User: An arginine on the target meets a run of CDR3 residues from my nanobody. The target is a STAS/SEC14 domain-containing protein from Anaerolineae.

Target sequence: MDYQVGISSGCTYEMRDDGIAHFVFLNLKRDAVDVFVDTLKVIVQERVAAQQHSRTLVDASLLTMPTPYAVKRFQELVIDKPDKLRSSVAIITPSKMINTFTRTIFTRMPPDKKSHILLFNTEEEALLWLDARLEEVGP

Starting nanobody: EVQLQASGGGLVQAGGSLRLSCAASRSLDDDDLLGWYRQAPGKQRELVASILGGTITFYPDSVKGRFAISRDNAENTVYLQMNSLKPEDTAVYYCNTMNLDDEEFWGQGTQVTVSS

Backbone model:
Amino acid sequence: MDYQVGISSGCTYEMRDDGIAHFVFLNLKRDAVDVFVDTLKVIVQERVAAQQHSRTLVDASLLTMPTPYAVKRFQELVIDKPDKLRSSVAIITPSKMINTFTRTIFTRMPPDKKSHILLFNTEEEALLWLDARLEEVGP
Amino acid sequence: EVQLQASGGGLVQAGGSLRLSCAASRSLDDDDLLGWYRQAPGKQRELVASILGGTITFYPDSVKGRFAISRDNAENTVYLQMNSLKPEDTAVYYCNTMNLDDEEFWGQGTQVTVSS
């Protein structure tokens, strides 16, 4: 099933064969941000309805600077997280600036042992963590 | 459209301080991303401070602990306080803003020269 909502050259989406939703940002224009947010909302609702663990890989390695719109939409996404969601989100970002803004967004997240967001320098580290999360939390 | 006017540059001895101001022609949104950049001759422009939402700040390591960005919404002004200045801080300094519609606006530069 294709969950993608919208199309943008600034954000690509694929569902991997192992069930990880994979997003790649090329920029943070409004349409790229909307593809990510709106697509992830659909995936998350499906995972909650199926009582399944939502695992997400976000490649932000090409991004160097946040935008006001991206921060606003990402903050809303974190605040509006469904209570029953079991989620693991790995974000690849070697940029110190993106890392700083991303961590600040996380501080608005209510404490939740079932949902974790972590930042990584490389895709390999991110995928290893997502594998470990599958063992820890389950499908 | 927003017009930005940067001022406060000048000549200062190493170890000294300067405060740059960037006046906006109209109110800036609380959600705007505000920044100060600098460019020395023959170098690429680089970010030295940014502030988002009035509270989230970022500084590169070269200026962290020495520079501070702030905003005054009543005066529609963004400030850059520069302390413990070094000769390598010599550059033209520019302010900019970005709004929720991805529109970016730049001020005219102000020269900062730090003598040894």
């Amino acid at each position: 099933m294709d969950y993608q909502v919208g199309i943008s050259s600034g954000c690509t989406y694929e569902m991997r064969d192992d069930g990880i939703a994979h997003f790649v940002f090329l920029n943070l224009k409004r349409d790229a941000v909307d593809v990510f947010v709106d697509t992830l909302k659909v995936i998350v609702q499906e995972r909650v309805a199926a009582q399944q663990h939502s695992r997400t890989l976000v490649d932000a390695s090409l991004l160097t600077m946040p935008t006001p719109y991206a921060v606003k939409r990402f903050q809303e996404l974190v605040i509006d997280k469904p209570d029953k969601l079991r989620s693991s989100v790995a974000i690849i970002t070697p940029s110190k600036m993106i890392n700083t803004f991303t961590r600040t967004i996380f501080t608005r997240m209510p404490p939740d042992k079932k949902s974790h967001i972590l930042l990584f320098n490389t895709e390999e580290e991110a995928l290893l963590w997502l594998d470990a999360r599958l063992e820890e939390v389950g499908p | 459209e927003v017009q930005l006017q940067a001022s406060g540059g000048g000549l200062v001895q190493a170890g000294g301080s300067l405060r740059l101001s960037c006046a906006a022609s109209r109110s800036l949104d609380d959600d705007d991303l505000l920044g100060w950049y600098r460019q020395a001759p023959g170098k690429q422009r680089e970010l030295v401070a940014s502030i988002l939402g009035g509270t989230i700040t970022f500084y590169p390591d070269s200026v962290k602990g020495r520079f501070a960005i702030s905003r005054d919404n009543a005066e529609n002004t963004v400030y850059l306080q520069m302390n413990s200045l070094k000769p390598e801080d010599t550059a033209v300094y520019y302010c900019n803003t970005m709004n929720l519609d991805d529109e970016e606006f730049w001020g005219q530069g102000t020269q900062v020269t730090v003598s040894s």

How do they fit together?

Model: Numbering sequentially along each chain, that arginine is R30. It forms a salt bridge with binder D101 and hydrogen bonds with binder L100 and D102. CDR2 covers target P68, V71, M97 and F101, while framework D61 pairs with target K96. Every structure and effect on binding here comes from computation, not experiment.

User: Is the first candidate, L52→M + D101→E, beneficial for engaging the target?

Model: Yes, it is predicted to be beneficial and becomes the incumbent. Flexible methionine in CDR2 keeps leucine's contacts with target P68, V71 and F101, and the longer acid still pairs with R30. Binder L33, in CDR1, also gains target F101. Either substitution could be responsible.

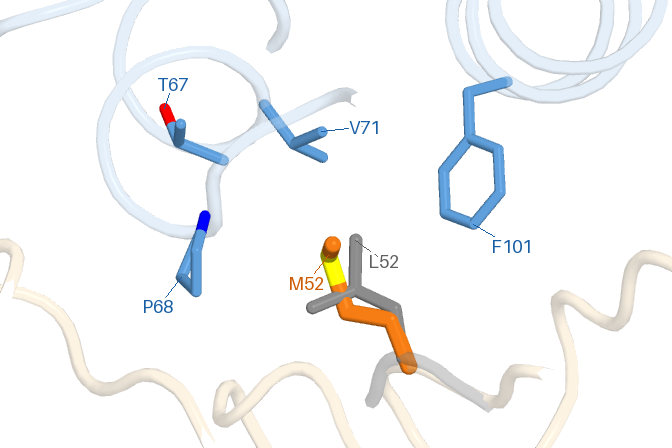
L52→M beside target P68, V71 and F101, with the old side chain gray, the new one orange and target residues blue. Each close-up shows one of several predicted models, with close polar atoms joined by dashes; the discussion ignores those that don't recur across predictions.

User: Does F58→Y + L100→E + E103→D hold on as well as the incumbent?

Model: No, it is predicted to hold less well. In CDR2, tyrosine adds target T100 to phenylalanine's K96 and M97. In CDR3, glutamate forms a salt bridge with target K72, where leucine only packs, and position 103 stays uninvolved. These plausible contacts don't explain the loss.

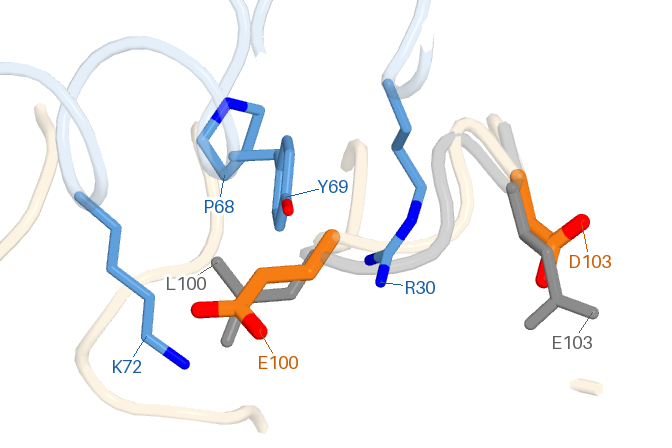
L100→E + E103→D, with target R30, P68, Y69 and K72.

User: Does just F58→Y + L100→E bind more tightly or more loosely?

Model: More loosely than the incumbent, by prediction. The bridge to target K72 forms again, while tyrosine only matches phenylalanine's contacts. The loss therefore doesn't require E103→D.

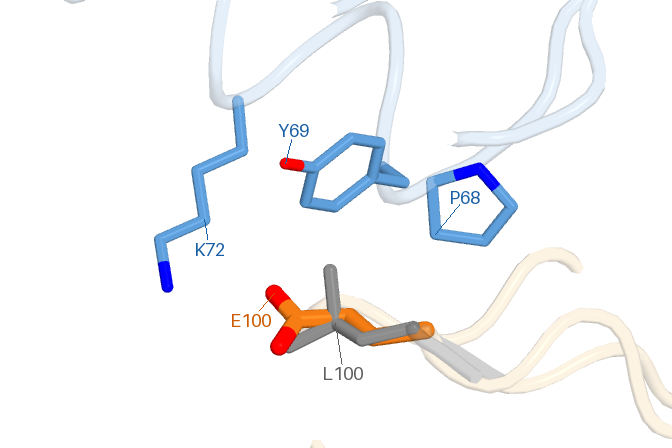
L100→E beside target P68, Y69 and K72.

User: In which direction does T55→D + F58→Y + L100→E push binding?

Model: Upward in the model, and all three carry forward. Threonine 55 in CDR2 has no steady partner, but aspartate pairs with target R108. Binder I56 gains target I105 and R108, binder Y58 gains T100 and F101, and binder L33 gains M97. Only T55→D distinguishes this from the previous candidate, so it earns the credit, perhaps by anchoring CDR2 against that helix.

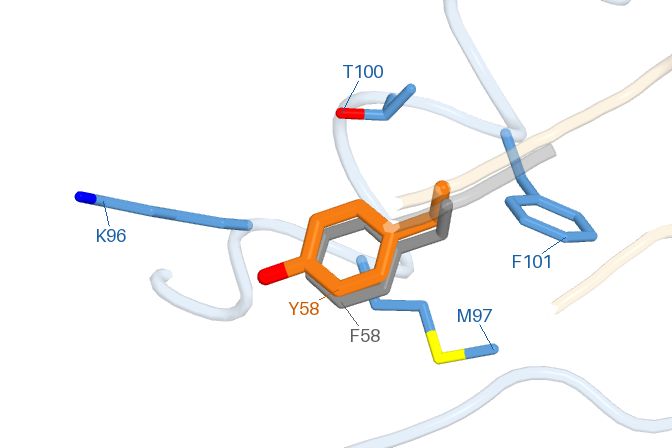
F58→Y among target K96, M97, T100 and F101.

User: Would D31→N + S50→D + I56→P + E100→I make a stronger or weaker binder?

Model: Far weaker, as computed, with no reliable placement on the target. Proline may distort CDR2 where isoleucine lies along the helix, and aspartate 50 would put charge near nonpolar target M97 and F101. Neither effect is isolated.

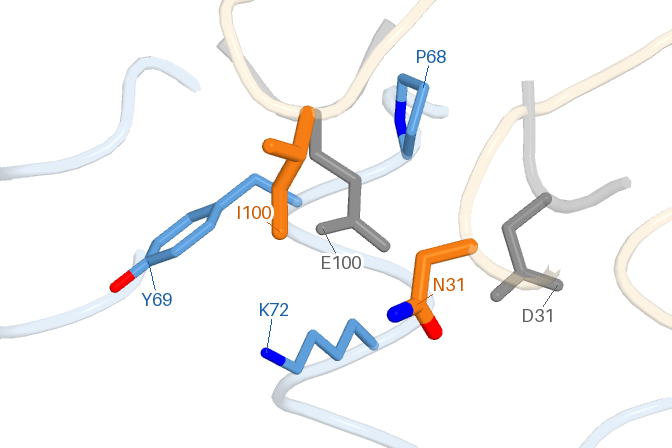
E100→I + D31→N, with target P68, Y69 and K72.

User: Can D55→G + E100→L be regarded as beneficial?

Model: No, it is predicted to be detrimental. Glycine gives up the bridge to target R108, and leucine touches K72 without pairing with its charge. Binder L33 and I56 also lose packing, consistent with an anchoring role for D55.

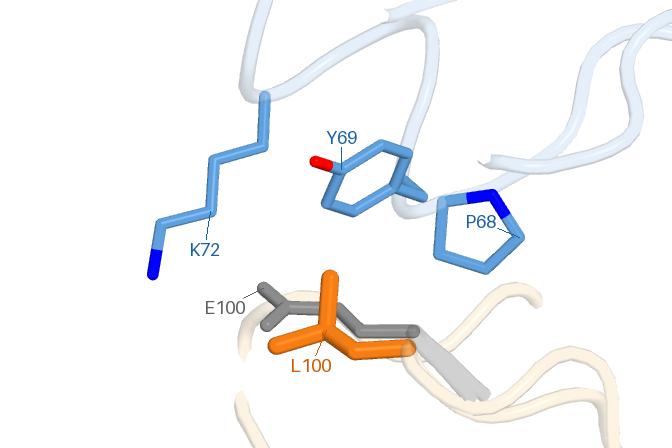
E100→L beside target P68, Y69 and K72.

User: Does M52→L + M98→L + E100→S still hold on as well?

Model: No, its modelled hold is much poorer. Leucine 52 loses target P68, and serine trades P68 and the K72 bridge for Y69. Leucine 98 in CDR3 keeps methionine's contacts with target T67 and P68. Thinner coverage of that proline may contribute.

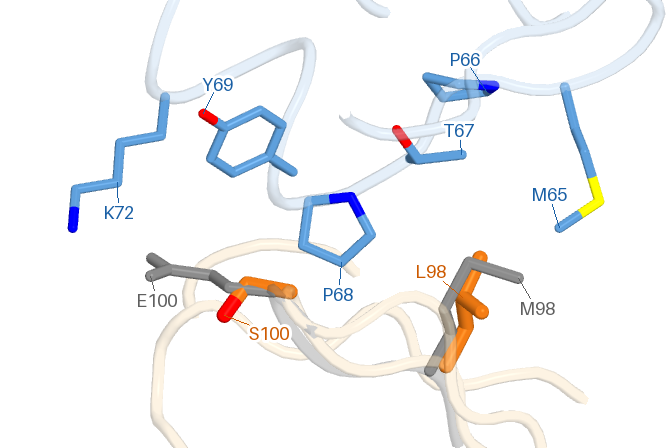
E100→S + M98→L around target T67, P68, Y69 and K72.

User: Is binding tighter or looser with M52→Y + E100→W?

Model: Looser, the prediction says. Tyrosine keeps methionine's partners, but tryptophan leaves target P68 to lie against Y69 and K72. Binder D31 takes over the K72 salt bridge, while binder E101 loses its bridge to R30. The added bulk may displace CDR3.

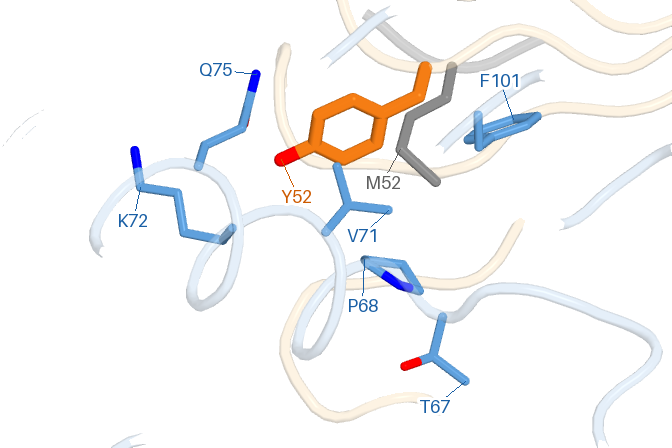
M52→Y near target P68, V71 and F101.

User: Which way does Y58→N + E100→F move binding?

Model: Sharply downward in the model. The smaller asparagine loses target K96, and binder L33 loses M97 and F101. Phenylalanine, like tryptophan, leaves target P68 for Y69 and cedes the K72 bridge to binder D31. Reduced nonpolar packing is a plausible cause.

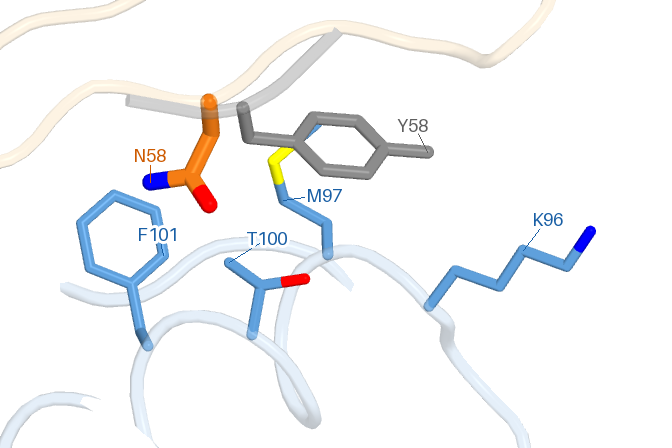
Y58→N among target K96, M97, T100 and F101.

User: Would you call L33→S + S50→T + Y58→M + D102→E stronger or weaker?

Model: Much weaker, by prediction. Small, polar serine loses leucine's contacts with target M97 and F101, methionine 58 loses K96 and M97, and glutamate 102 lacks aspartate's hydrogen bond to the R30 backbone. New contacts with target M65 and P66 suggest that the binder shifts.

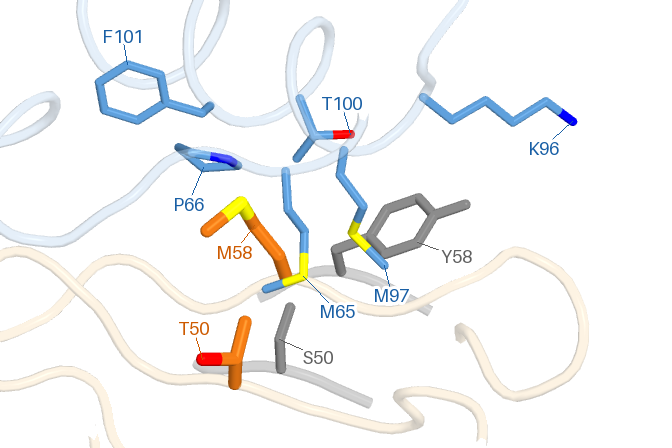
Y58→M + S50→T, with target M65, P66, M97 and F101.

User: Does D29→S + G53→L + M98→Y + E103→D benefit engagement?

Model: Yes, a benefit is predicted, making this the incumbent. Leucine 53 in CDR2 reaches target I105, which glycine doesn't, although binder I56 gives up that contact. Tyrosine 98 keeps target T67 and P68, while binder M52 gains P66 and binder D102 gains K29. Binder positions 29 and 103 have no steady partners before or after. The extra packing may help, but no substitution is isolated.

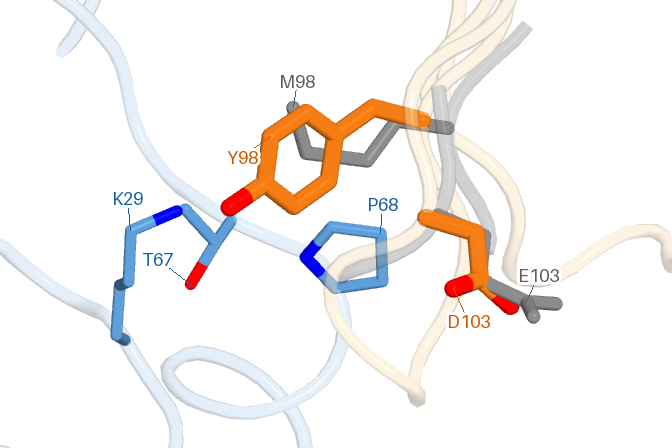
M98→Y + E103→D, with target K29, T67 and P68.

User: Does L33→Y + Y58→R + N99→I keep as good a hold?

Model: No, it is expected to hold far less well, and no dependable complex emerges. In the incumbent, L33 and Y58 both cover target M97 and F101, whereas N99 only grazes P68. A bulkier ring or a positive charge may fit that nonpolar patch poorly.

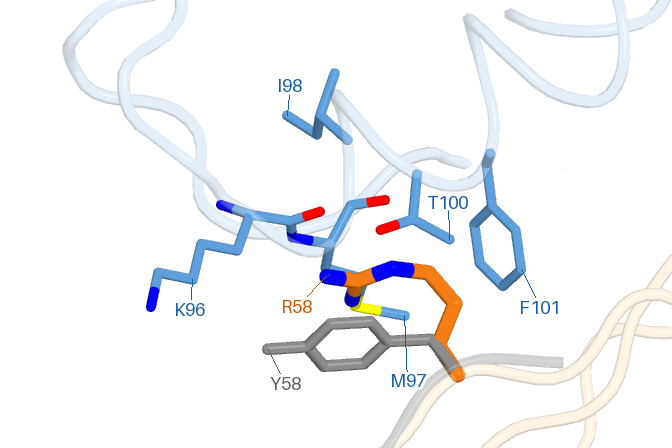
Y58→R laid onto the incumbent's pose, near target K96, M97, T100 and F101.

User: Does D55→Y + T57→A + N99→K bind more tightly or more loosely?

Model: Far more loosely, as modelled. Tyrosine rests on target T104 and R108 but cannot replace the salt bridge. Binder positions 57 and 99 remain marginal, yet binder L53 loses target I105 and binder E101 loses its R30 bridge. Losing charge pairs in both loops probably matters.

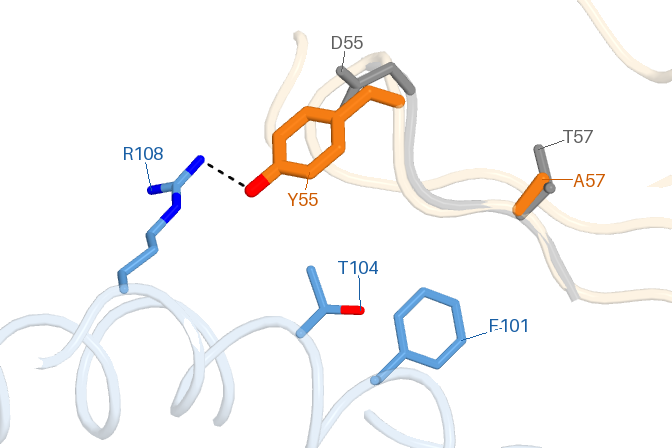
D55→Y + T57→A beside target F101, T104 and R108.

User: Where does M52→I + D55→G + Y58→G + E101→D push binding?

Model: Steeply downward in the prediction, leaving the binding geometry uncertain. The glycines remove the acid facing target R108 and the ring covering M97 and F101, and may also make CDR2 floppier. The other substitutions could contribute too.

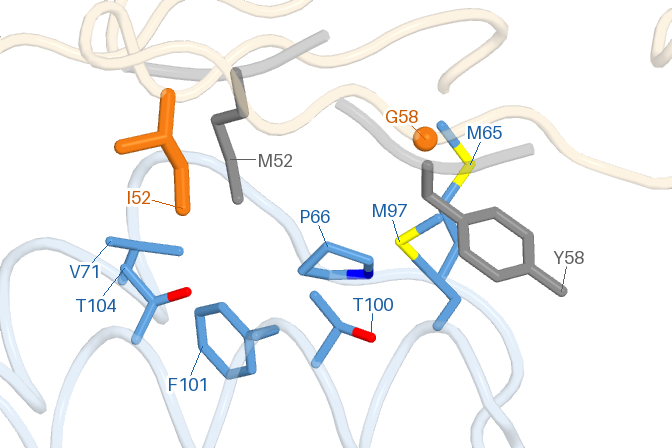
M52→I + Y58→G near target P66, V71, M97 and F101.

User: With D31→L + D55→E + T57→R, is the binder stronger or weaker?

Model: Far weaker, as computed, with no trustworthy pose to inspect. Binder D31 and T57 only brush the target in the incumbent. Arginine might crowd target F101 or repel R108, and glutamate might be too long for aspartate's bridge, but these are inferences.

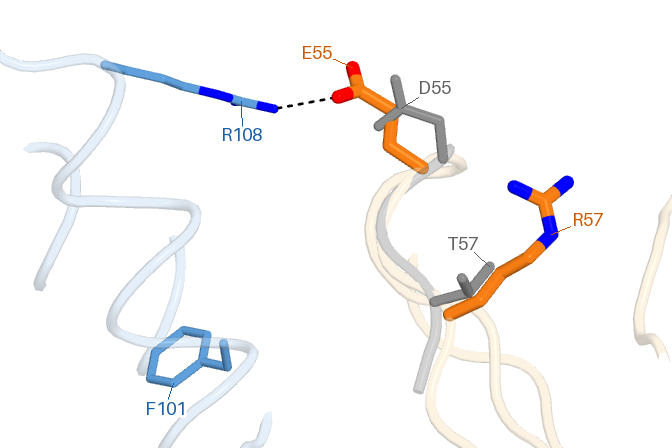
D55→E + T57→R beside target F101 and R108.

User: Which design comes out best overall?

Model: The incumbent carrying D29→S + L52→M + G53→L + T55→D + F58→Y + M98→Y + L100→E + D101→E + E103→D. Its predicted binding is far better than the starting nanobody's, with a confidently modelled interface.

Final sequence: EVQLQASGGGLVQAGGSLRLSCAASRSLSDDDLLGWYRQAPGKQRELVASIMLGDITYYPDSVKGRFAISRDNAENTVYLQMNSLKPEDTAVYYCNTYNEEDDEFWGQGTQVTVSS

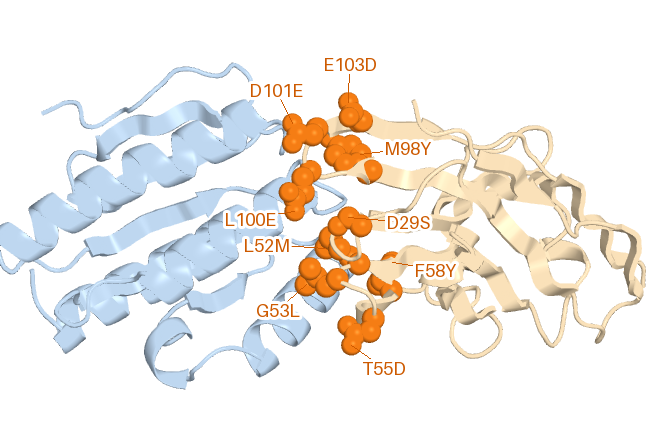
The final complex, with the target pale blue, the binder pale orange and side chains that differ from the start as orange spheres.

User: What does this target want from a binder?

Model: The predictions favor a nonpolar center bordered by acids. Binder L33, M52, Y58 and Y98 supply aliphatic and aromatic cover for the patch around target P68, M97 and F101, supported by framework L47. Binder L53 and I56 extend that cover along the helix to target I105 and T104.

Among the acids, binder D55 facing target R108 has the clearest support. Binder D61 pairs with target K96, and binder E101 and D102 engage R30. Binder E100 pairs with target K72, although that bridge is never shown to help by itself.

The predictions disfavor candidates that replace D55, put small or charged residues at binder positions 33 or 58, or place proline at 56 or aromatic rings at 100. Each of those comes with other substitutions, so the warnings apply most firmly to the combinations.